The target is an SMI1/KNR4 family protein from Microbulbifer.

Target sequence: MELEQFIAVIKKDEGRASTEEELAEFEQVLGSSLPGDIREFLKICGGGQIFETPVKYLDQCGAEIIPRRMYNLNTIRCAFENPIDNWAPRELLPIGLDEGGNTLMLSLRPDRFGHIYLLDHECIYYPGSDEVPDEIETIEEAEEYRISYYSPSFGKFIKDTRLVEIT

Starting minibinder: KTFDEAFEEYVKEKGLDDDEAEFLKEQLEGRLEEYKKFLEKNKDDKEKIKKFILKAAKLSDLLLLIMKFIVPKDELEEIFKNN

Predicted starting complex, target first:
Amino acid sequence: MELEQFIAVIKKDEGRASTEEELAEFEQVLGSSLPGDIREFLKICGGGQIFETPVKYLDQCGAEIIPRRMYNLNTIRCAFENPIDNWAPRELLPIGLDEGGNTLMLSLRPDRFGHIYLLDHECIYYPGSDEVPDEIETIEEAEEYRISYYSPSFGKFIKDTRLVEIT
Amino acid sequence: KTFDEAFEEYVKEKGLDDDEAEFLKEQLEGRLEEYKKFLEKNKDDKEKIKKFILKAAKLSDLLLLIMKFIVPKDELEEIFKNN
């Protein structure tokens, strides 16, 4: 769907859109620019729940996400600085939640810039796997255990999102 | 001392506003009980418990807060003594 349609399904119950100054400050803290597509989204949308008009991301291979909450910038920063279920490399930025409580993650790594991943929130129940390294430092390590790749960008993620058909 | 009181101290220490605190409190819902279940399920595997607590402490001050609340202080001190 188009960006305006995607924003229209968000309830706008998580505060306000970001100013240019707020985005620039956060980019300074990150040491990286945000991808332009999500940067534009954050300037025009305050985030919120997707509830009354359900949508789903669906790619050509049948991989599916049902987004339930999109974060505004303040929430992104809070989640990034105070991780609870985010057992992922610091190059992955939390941007929202799906219907299962899994975290939508955005890559800031230059060779995967803007890629969208889904992080399984049950990481603390991966006990006793000696195959999990003590530190998960790379996206490749995280993909073995906890995260799955879904989209090359936030913009394409939105384009591949559609209304849920009621049967 | 309740977990809610410990969380409020964390909020003050980190300088979080009300919206940020509410967000984290929502994310924490049910996690205390899940971690208690994990620790009880694995109580006889001391190396697994140690490995989990050390990983949690590296990742998250909030996970460490939970561990400090539900794990006996002397057990935590022993785990961190050699690390």

All structures and binding outcomes here were computed, and none has been checked by experiment.

## Mutant 1: positions 24, 28 and 31

Carrying L to R at position 24, L to I at position 28 and R to Y at position 31, the binder was predicted to be far weaker than the starting design, which remained the working design. No reliable complex emerged. Binder L24 had rested against target C78 and N82, L28 against target I84, and R31 had formed a salt bridge with target D85. Tyrosine cannot supply that positive charge, though any of the mutations could have been responsible.

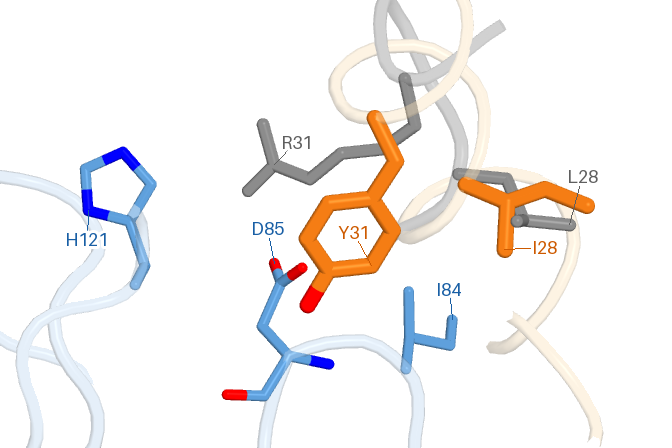
R to Y at position 31 and L to I at position 28, overlaid on the earlier pose near target I84, D85 and H121, with old side chains gray, new ones orange and target residues blue. Throughout, dashed lines are the polar contacts of just the one model drawn; the text counts only contacts that most of the models share.

## Mutant 2: position 59

The variant with L to I at position 59 was expected to bind about as well as the working design and was not kept. Leucine had touched target N86 and W87, while isoleucine held only W87. Binder Y35 and F52 also lost their packing on target I124 and W87, respectively, at no evident cost.

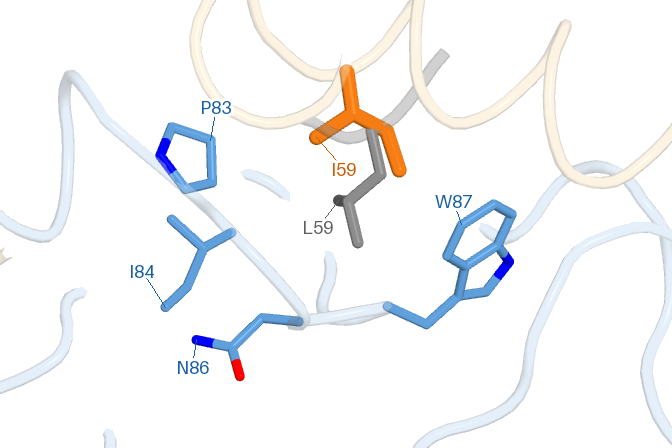
L to I at position 59, with target N86 and W87.

## Mutant 3: position 27

In the model, Q to W at position 27 left the binder far worse at binding, so it was dropped. Binder Q27, in helix 2, had only grazed target R69, Y71, I84 and L97, and tryptophan gave no dependable pose. A large, rigid ring probably did not fit between the proteins there.

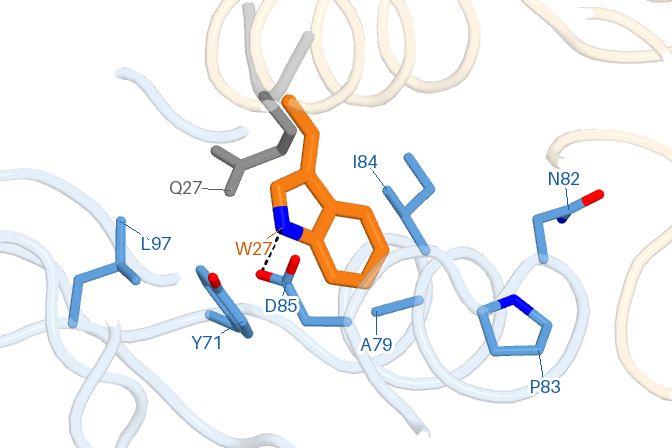
Q to W at position 27, with target Y71, I84 and L97.

## Mutant 4: positions 23, 24 and 60

With F to M at position 23, L to F at position 24 and S to D at position 60, predicted binding suffered heavily, and the working design stood. The complex could not be placed with confidence. Binder F23 had covered target R69, Y71, T75 and A79, and S60 had hydrogen bonded to the backbone of target P83. Losing the ring, crowding position 24 or putting a charge near that backbone could each have hurt.

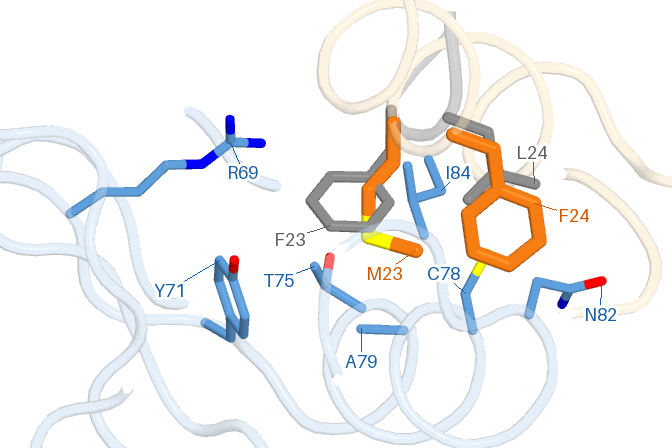
F to M at position 23 and L to F at position 24, overlaid on the earlier pose near target Y71, T75, C78 and N82.

## Mutant 5: positions 17, 26 and 63

This mutant combined D to H at position 17, E to K at position 26 and L to F at position 63. Computed binding was greatly diminished, and it was discarded. No trustworthy pose remained. Lysine reversed the charge of binder E26, which had paired with target R69, and phenylalanine added bulk where L63 had met target W87. Binder D17 had only brushed target N74.

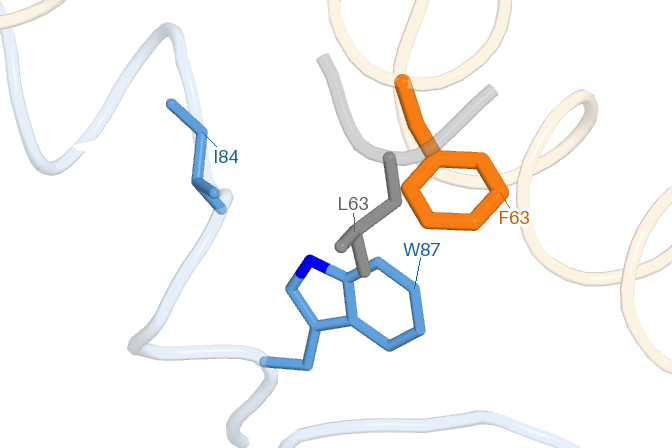
L to F at position 63, with target I84 and W87.

## Mutant 6: positions 19, 32 and 55

Carrying D to E at position 19, L to M at position 32 and K to Q at position 55, the binder was predicted to be stronger and became the working design. Binder K55 had packed on target W87 and D134 and hydrogen bonded to the P133 backbone, whereas Q55 lay against target I139. Binder E19 only skimmed target E14, and position 32 made no lasting contact either way.

The pose shifted, bringing binder E34 onto target I124, F52 from target W87 to Y126, and K48 into a hydrogen bond with the target G128 backbone. The new seating may have mattered more than any one side chain.

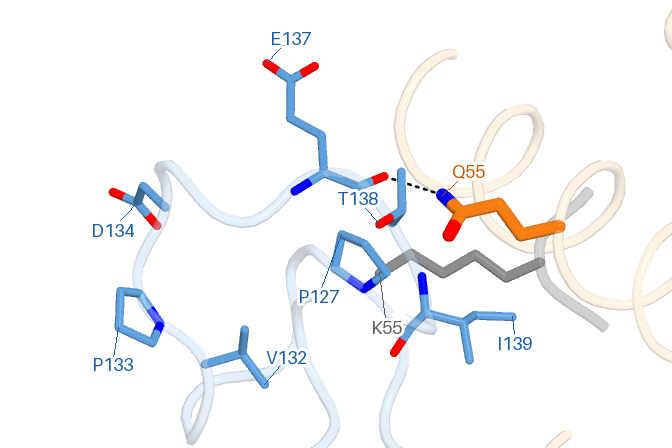
K to Q at position 55, with target P133, D134 and I139.

## Mutant 7: positions 19, 23 and 24

The variant with E to D at position 19, F to L at position 23 and L to Q at position 24 was expected to bind far less tightly and was set aside. Binder L23 traded target Y71, T75 and A79 for R69 and L97, while Q24 hardly reached target C78. In the shifted pose, binder D19 and D17 approached target D13 and E14, respectively. Weaker hydrophobic packing and repulsion between acids probably both contributed.

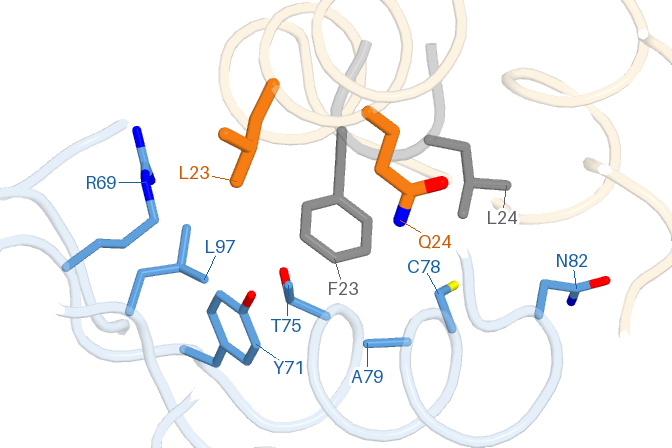
F to L at position 23 and L to Q at position 24, with target R69, Y71, C78 and L97.

## Mutant 8: positions 20, 24 and 35

In the model, E to W at position 20, L to N at position 24 and Y to F at position 35 left binding far worse, and none was kept. No credible complex formed. The mutations removed the acid that had paired with target R77, the leucine on target C78 and N82, and the hydroxyl position that had evidently served Y35's hydrogen bond to target D85.

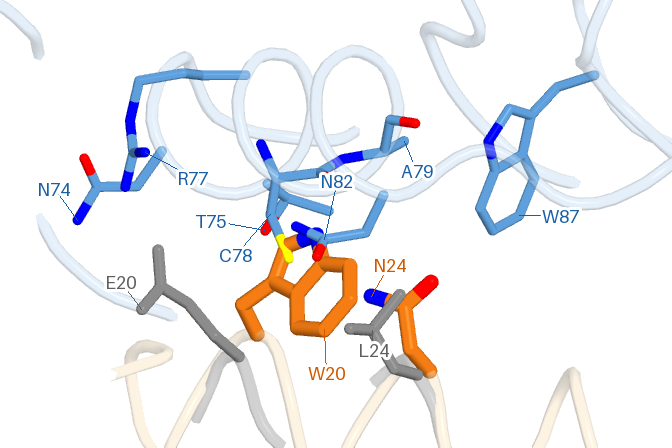
E to W at position 20 and L to N at position 24, overlaid on the earlier pose near target R77, C78 and N82.

## Mutant 9: positions 28, 31 and 59

With L to I at position 28, R to K at position 31 and L to I at position 59, predicted binding improved, giving a new working design. Binder K31 preserved arginine's salt bridge to target D85 and hydrogen bond to the H121 backbone, and also packed on target I84 and I124. Binder I28 stayed on target I84, I59 moved from target I139 to P83 and N86, and Y35 gained a hydrogen bond to the target I84 backbone.

These conservative swaps seemed to refine the fit around that target loop. The position 59 mutation had been neutral in mutant 2, so the benefit likely depended on the other changes or the newer background.

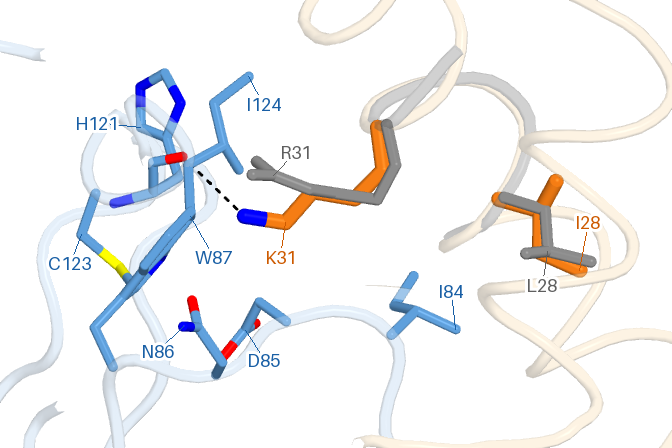
R to K at position 31 and L to I at position 28, with target I84, D85, H121 and I124.

## Mutant 10: positions 20, 24 and 35

Here the mutations were E to K at position 20, L to P at position 24 and Y to F at position 35. Modelled binding fell sharply, and the working design was retained. The pose became uncertain. Proline may have disrupted helix 2 where it met target C78 and N82, lysine reversed the charge beside target N74, and phenylalanine lacked Y35's hydrogen-bonding hydroxyl.

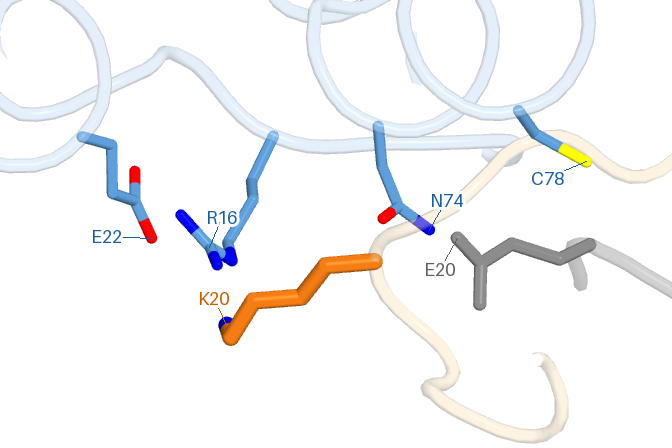
E to K at position 20, overlaid on the earlier pose near target N74 and C78.

## Mutant 11: positions 10, 24 and 35

Carrying Y to R at position 10, L to K at position 24 and Y to W at position 35, the binder was predicted to be much weaker and was dropped. It found no convincing pose. Binder Y10 and L24 had both packed on target N82, so the mutations crowded positive charge into a neutral patch. Tryptophan probably could not reproduce Y35's hydrogen bond to the target I84 backbone either.

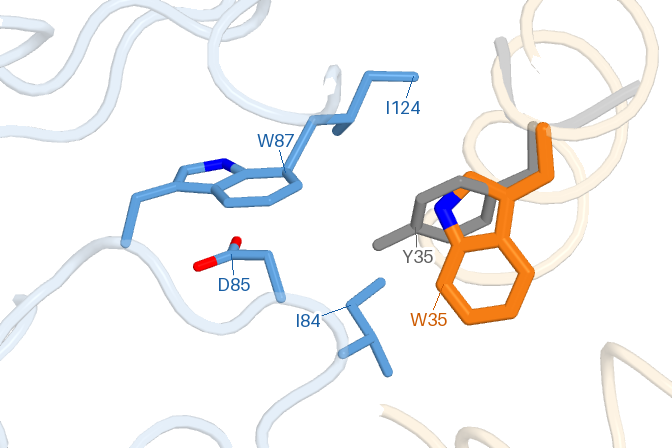
Y to W at position 35, overlaid on the earlier pose near target I84 and I124.

## Mutant 12: positions 48, 60 and 72

The variant with K to A at position 48, S to N at position 60 and P to E at position 72 was expected to bind less tightly and was not adopted. Binder N60 kept serine's contacts with target P83, A48 gained packing on target Y126, and position 72 stayed clear of the target. The contacts did not explain the loss.

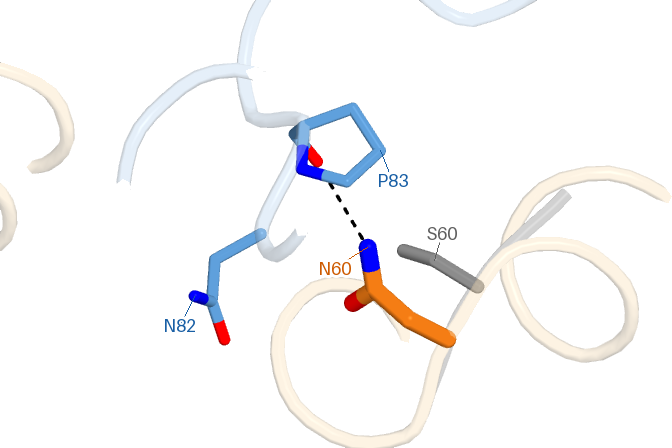
S to N at position 60, with target N82 and P83.

## Mutant 13: positions 10, 55 and 66

In the model, Y to F at position 10, Q to K at position 55 and I to Q at position 66 made binding far worse, so the working design stayed. Binder F10 lost the hydrogen bond and most packing on target N82, and polar Q66 nearly let go of target I84. Those losses seemed the likelier causes, since position 55 touched the target only lightly with either residue.

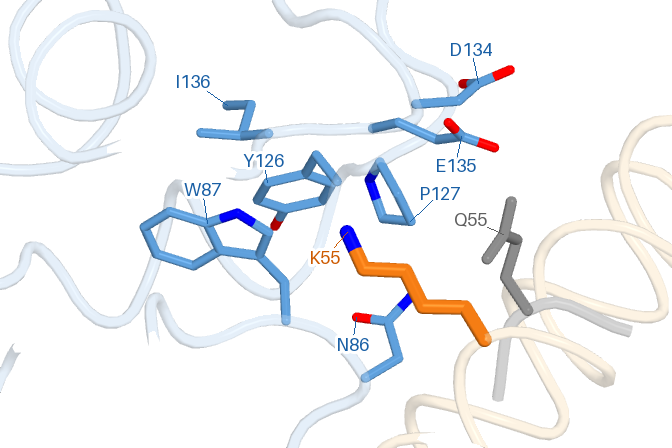
Q to K at position 55, with target N86, D134 and E135.

## Mutant 14: positions 24, 55 and 58

With L to M at position 24, Q to F at position 55 and K to R at position 58, computed binding suffered badly, and the mutant was discarded. Binder M24 kept leucine's partners, and F55 gained packing on target W87, Y126 and I139. However, R58 lay on target I139 and lacked lysine's salt bridge to E135, while binder I59 and L63 lost target P83 and I84, respectively. The new packing may have come at the expense of that loop.

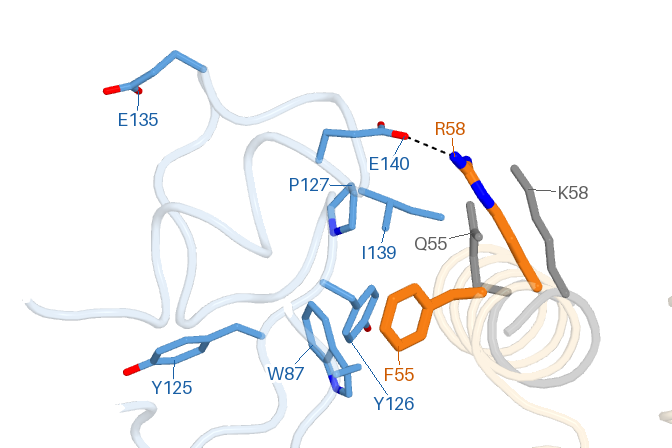
Q to F at position 55 and K to R at position 58, with target W87, Y126, E135 and I139.

## Mutant 15: positions 10, 20 and 48

This mutant had Y to K at position 10, E to Y at position 20 and K to S at position 48. Predicted binding dropped steeply, and it was not kept. Binder K10 left target N82, and S48 made no stable contact. Binder Y20 packed on target T75 and C78, possibly displacing F23, which lost target Y71, T75 and A79.

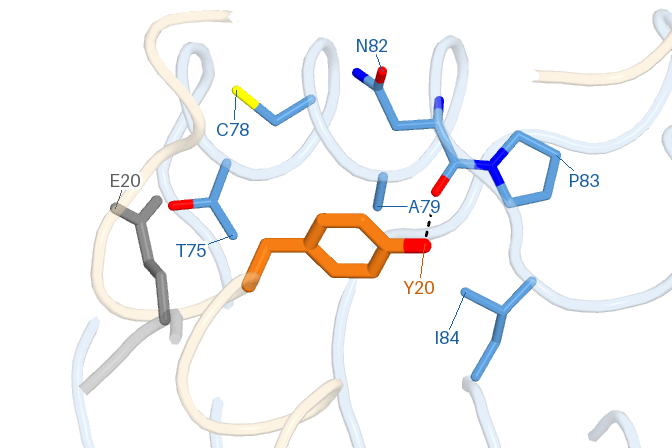
E to Y at position 20, with the old binder overlaid on the new pose near target T75, C78 and A79.

## Mutant 16: position 62

Carrying L to A at position 62, the binder was predicted to be stronger and became the working design. Leucine, in helix 4, had packed on target I84, whereas alanine sat against target N82. The gain came despite binder E26 losing its salt bridge to target R69 and I59 losing target P83. A smaller side chain plausibly let the target loop settle more comfortably.

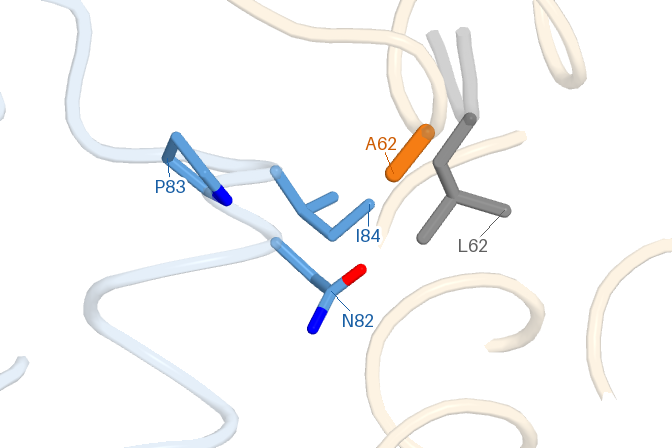
L to A at position 62, with target N82, P83 and I84.

## Mutant 17: positions 17, 19 and 38

The variant with D to N at position 17, E to H at position 19 and F to L at position 38 was expected to bind less tightly and was set aside. Binder N17 kept the hydrogen bond to target N74, but H19 exchanged bonds to target N72 and N74 for ones to T75 and the E14 backbone. Binder L38 touched target Y125 instead of I124 and Y126, and Y35 lost its hydrogen bond to target W87. Looser aromatic packing may have contributed.

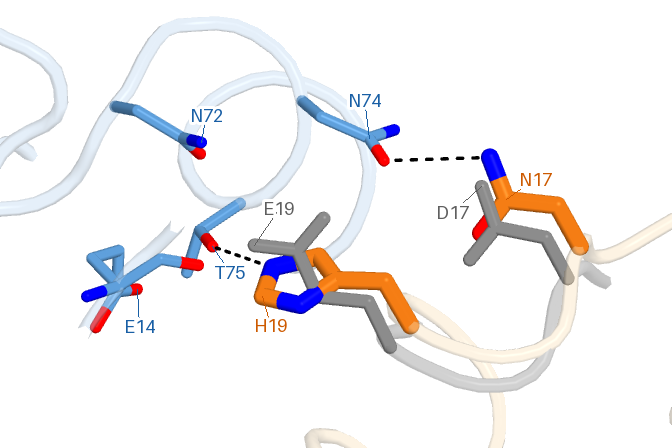
E to H at position 19 and D to N at position 17, with target E14, N72, N74 and T75.

## Mutant 18: position 63

In the model, L to V at position 63 left the binder far worse at binding, and it was dropped. Leucine had spanned target I84 and W87, but valine reached only I84, which binder I66 no longer packed on. Valine was probably too short, and it also suits helices less well.

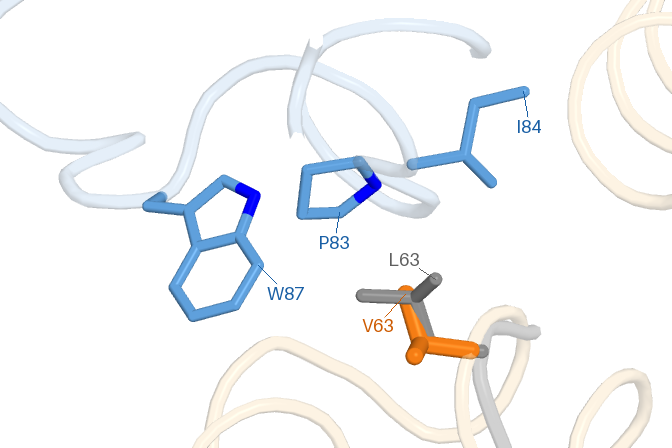
L to V at position 63, with target I84 and W87.

## What the predictions favored

The best design was mutant 16, which included the mutations of mutants 6 and 9 and was predicted to bind far better than the start.

Final sequence: KTFDEAFEEYVKEKGLDDEEAEFLKEQIEGKMEEYKKFLEKNKDDKEKIKKFILQAAKISDALLLIMKFIVPKDELEEIFKNN

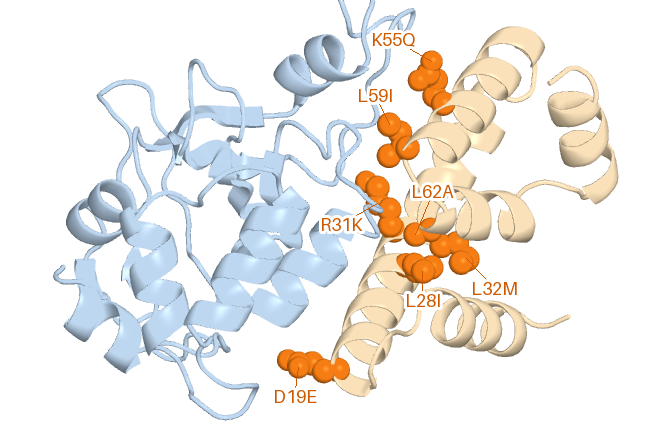
The final complex, with the target pale blue, the binder pale orange and side chains that differ from the start as orange spheres.

The predictions favored a close hydrophobic fit around target I84 and W87, supplied by binder I28, I59, L63 and I66, with small A62 and S60 beside target N82 and P83. Binder F23 and L24 covered the stretch from target Y71 to N82, while aromatic F38 and F52 met target I124 and Y126. Polar anchors came from binder Y10 to target N82, K31 to target D85, Y35 to the target I84 backbone and W87, and D17 and E19 to target N74.

Single mutations argued against tryptophan at binder position 27, valine at 63 and leucine rather than alanine at 62. Every mutant that replaced Y10, E20, F23, L24 or Y35 was predicted to bind far worse, though always with other mutations present. The models thus favored keeping those residues, along with a positive charge at position 31, and refining the fit with modest changes.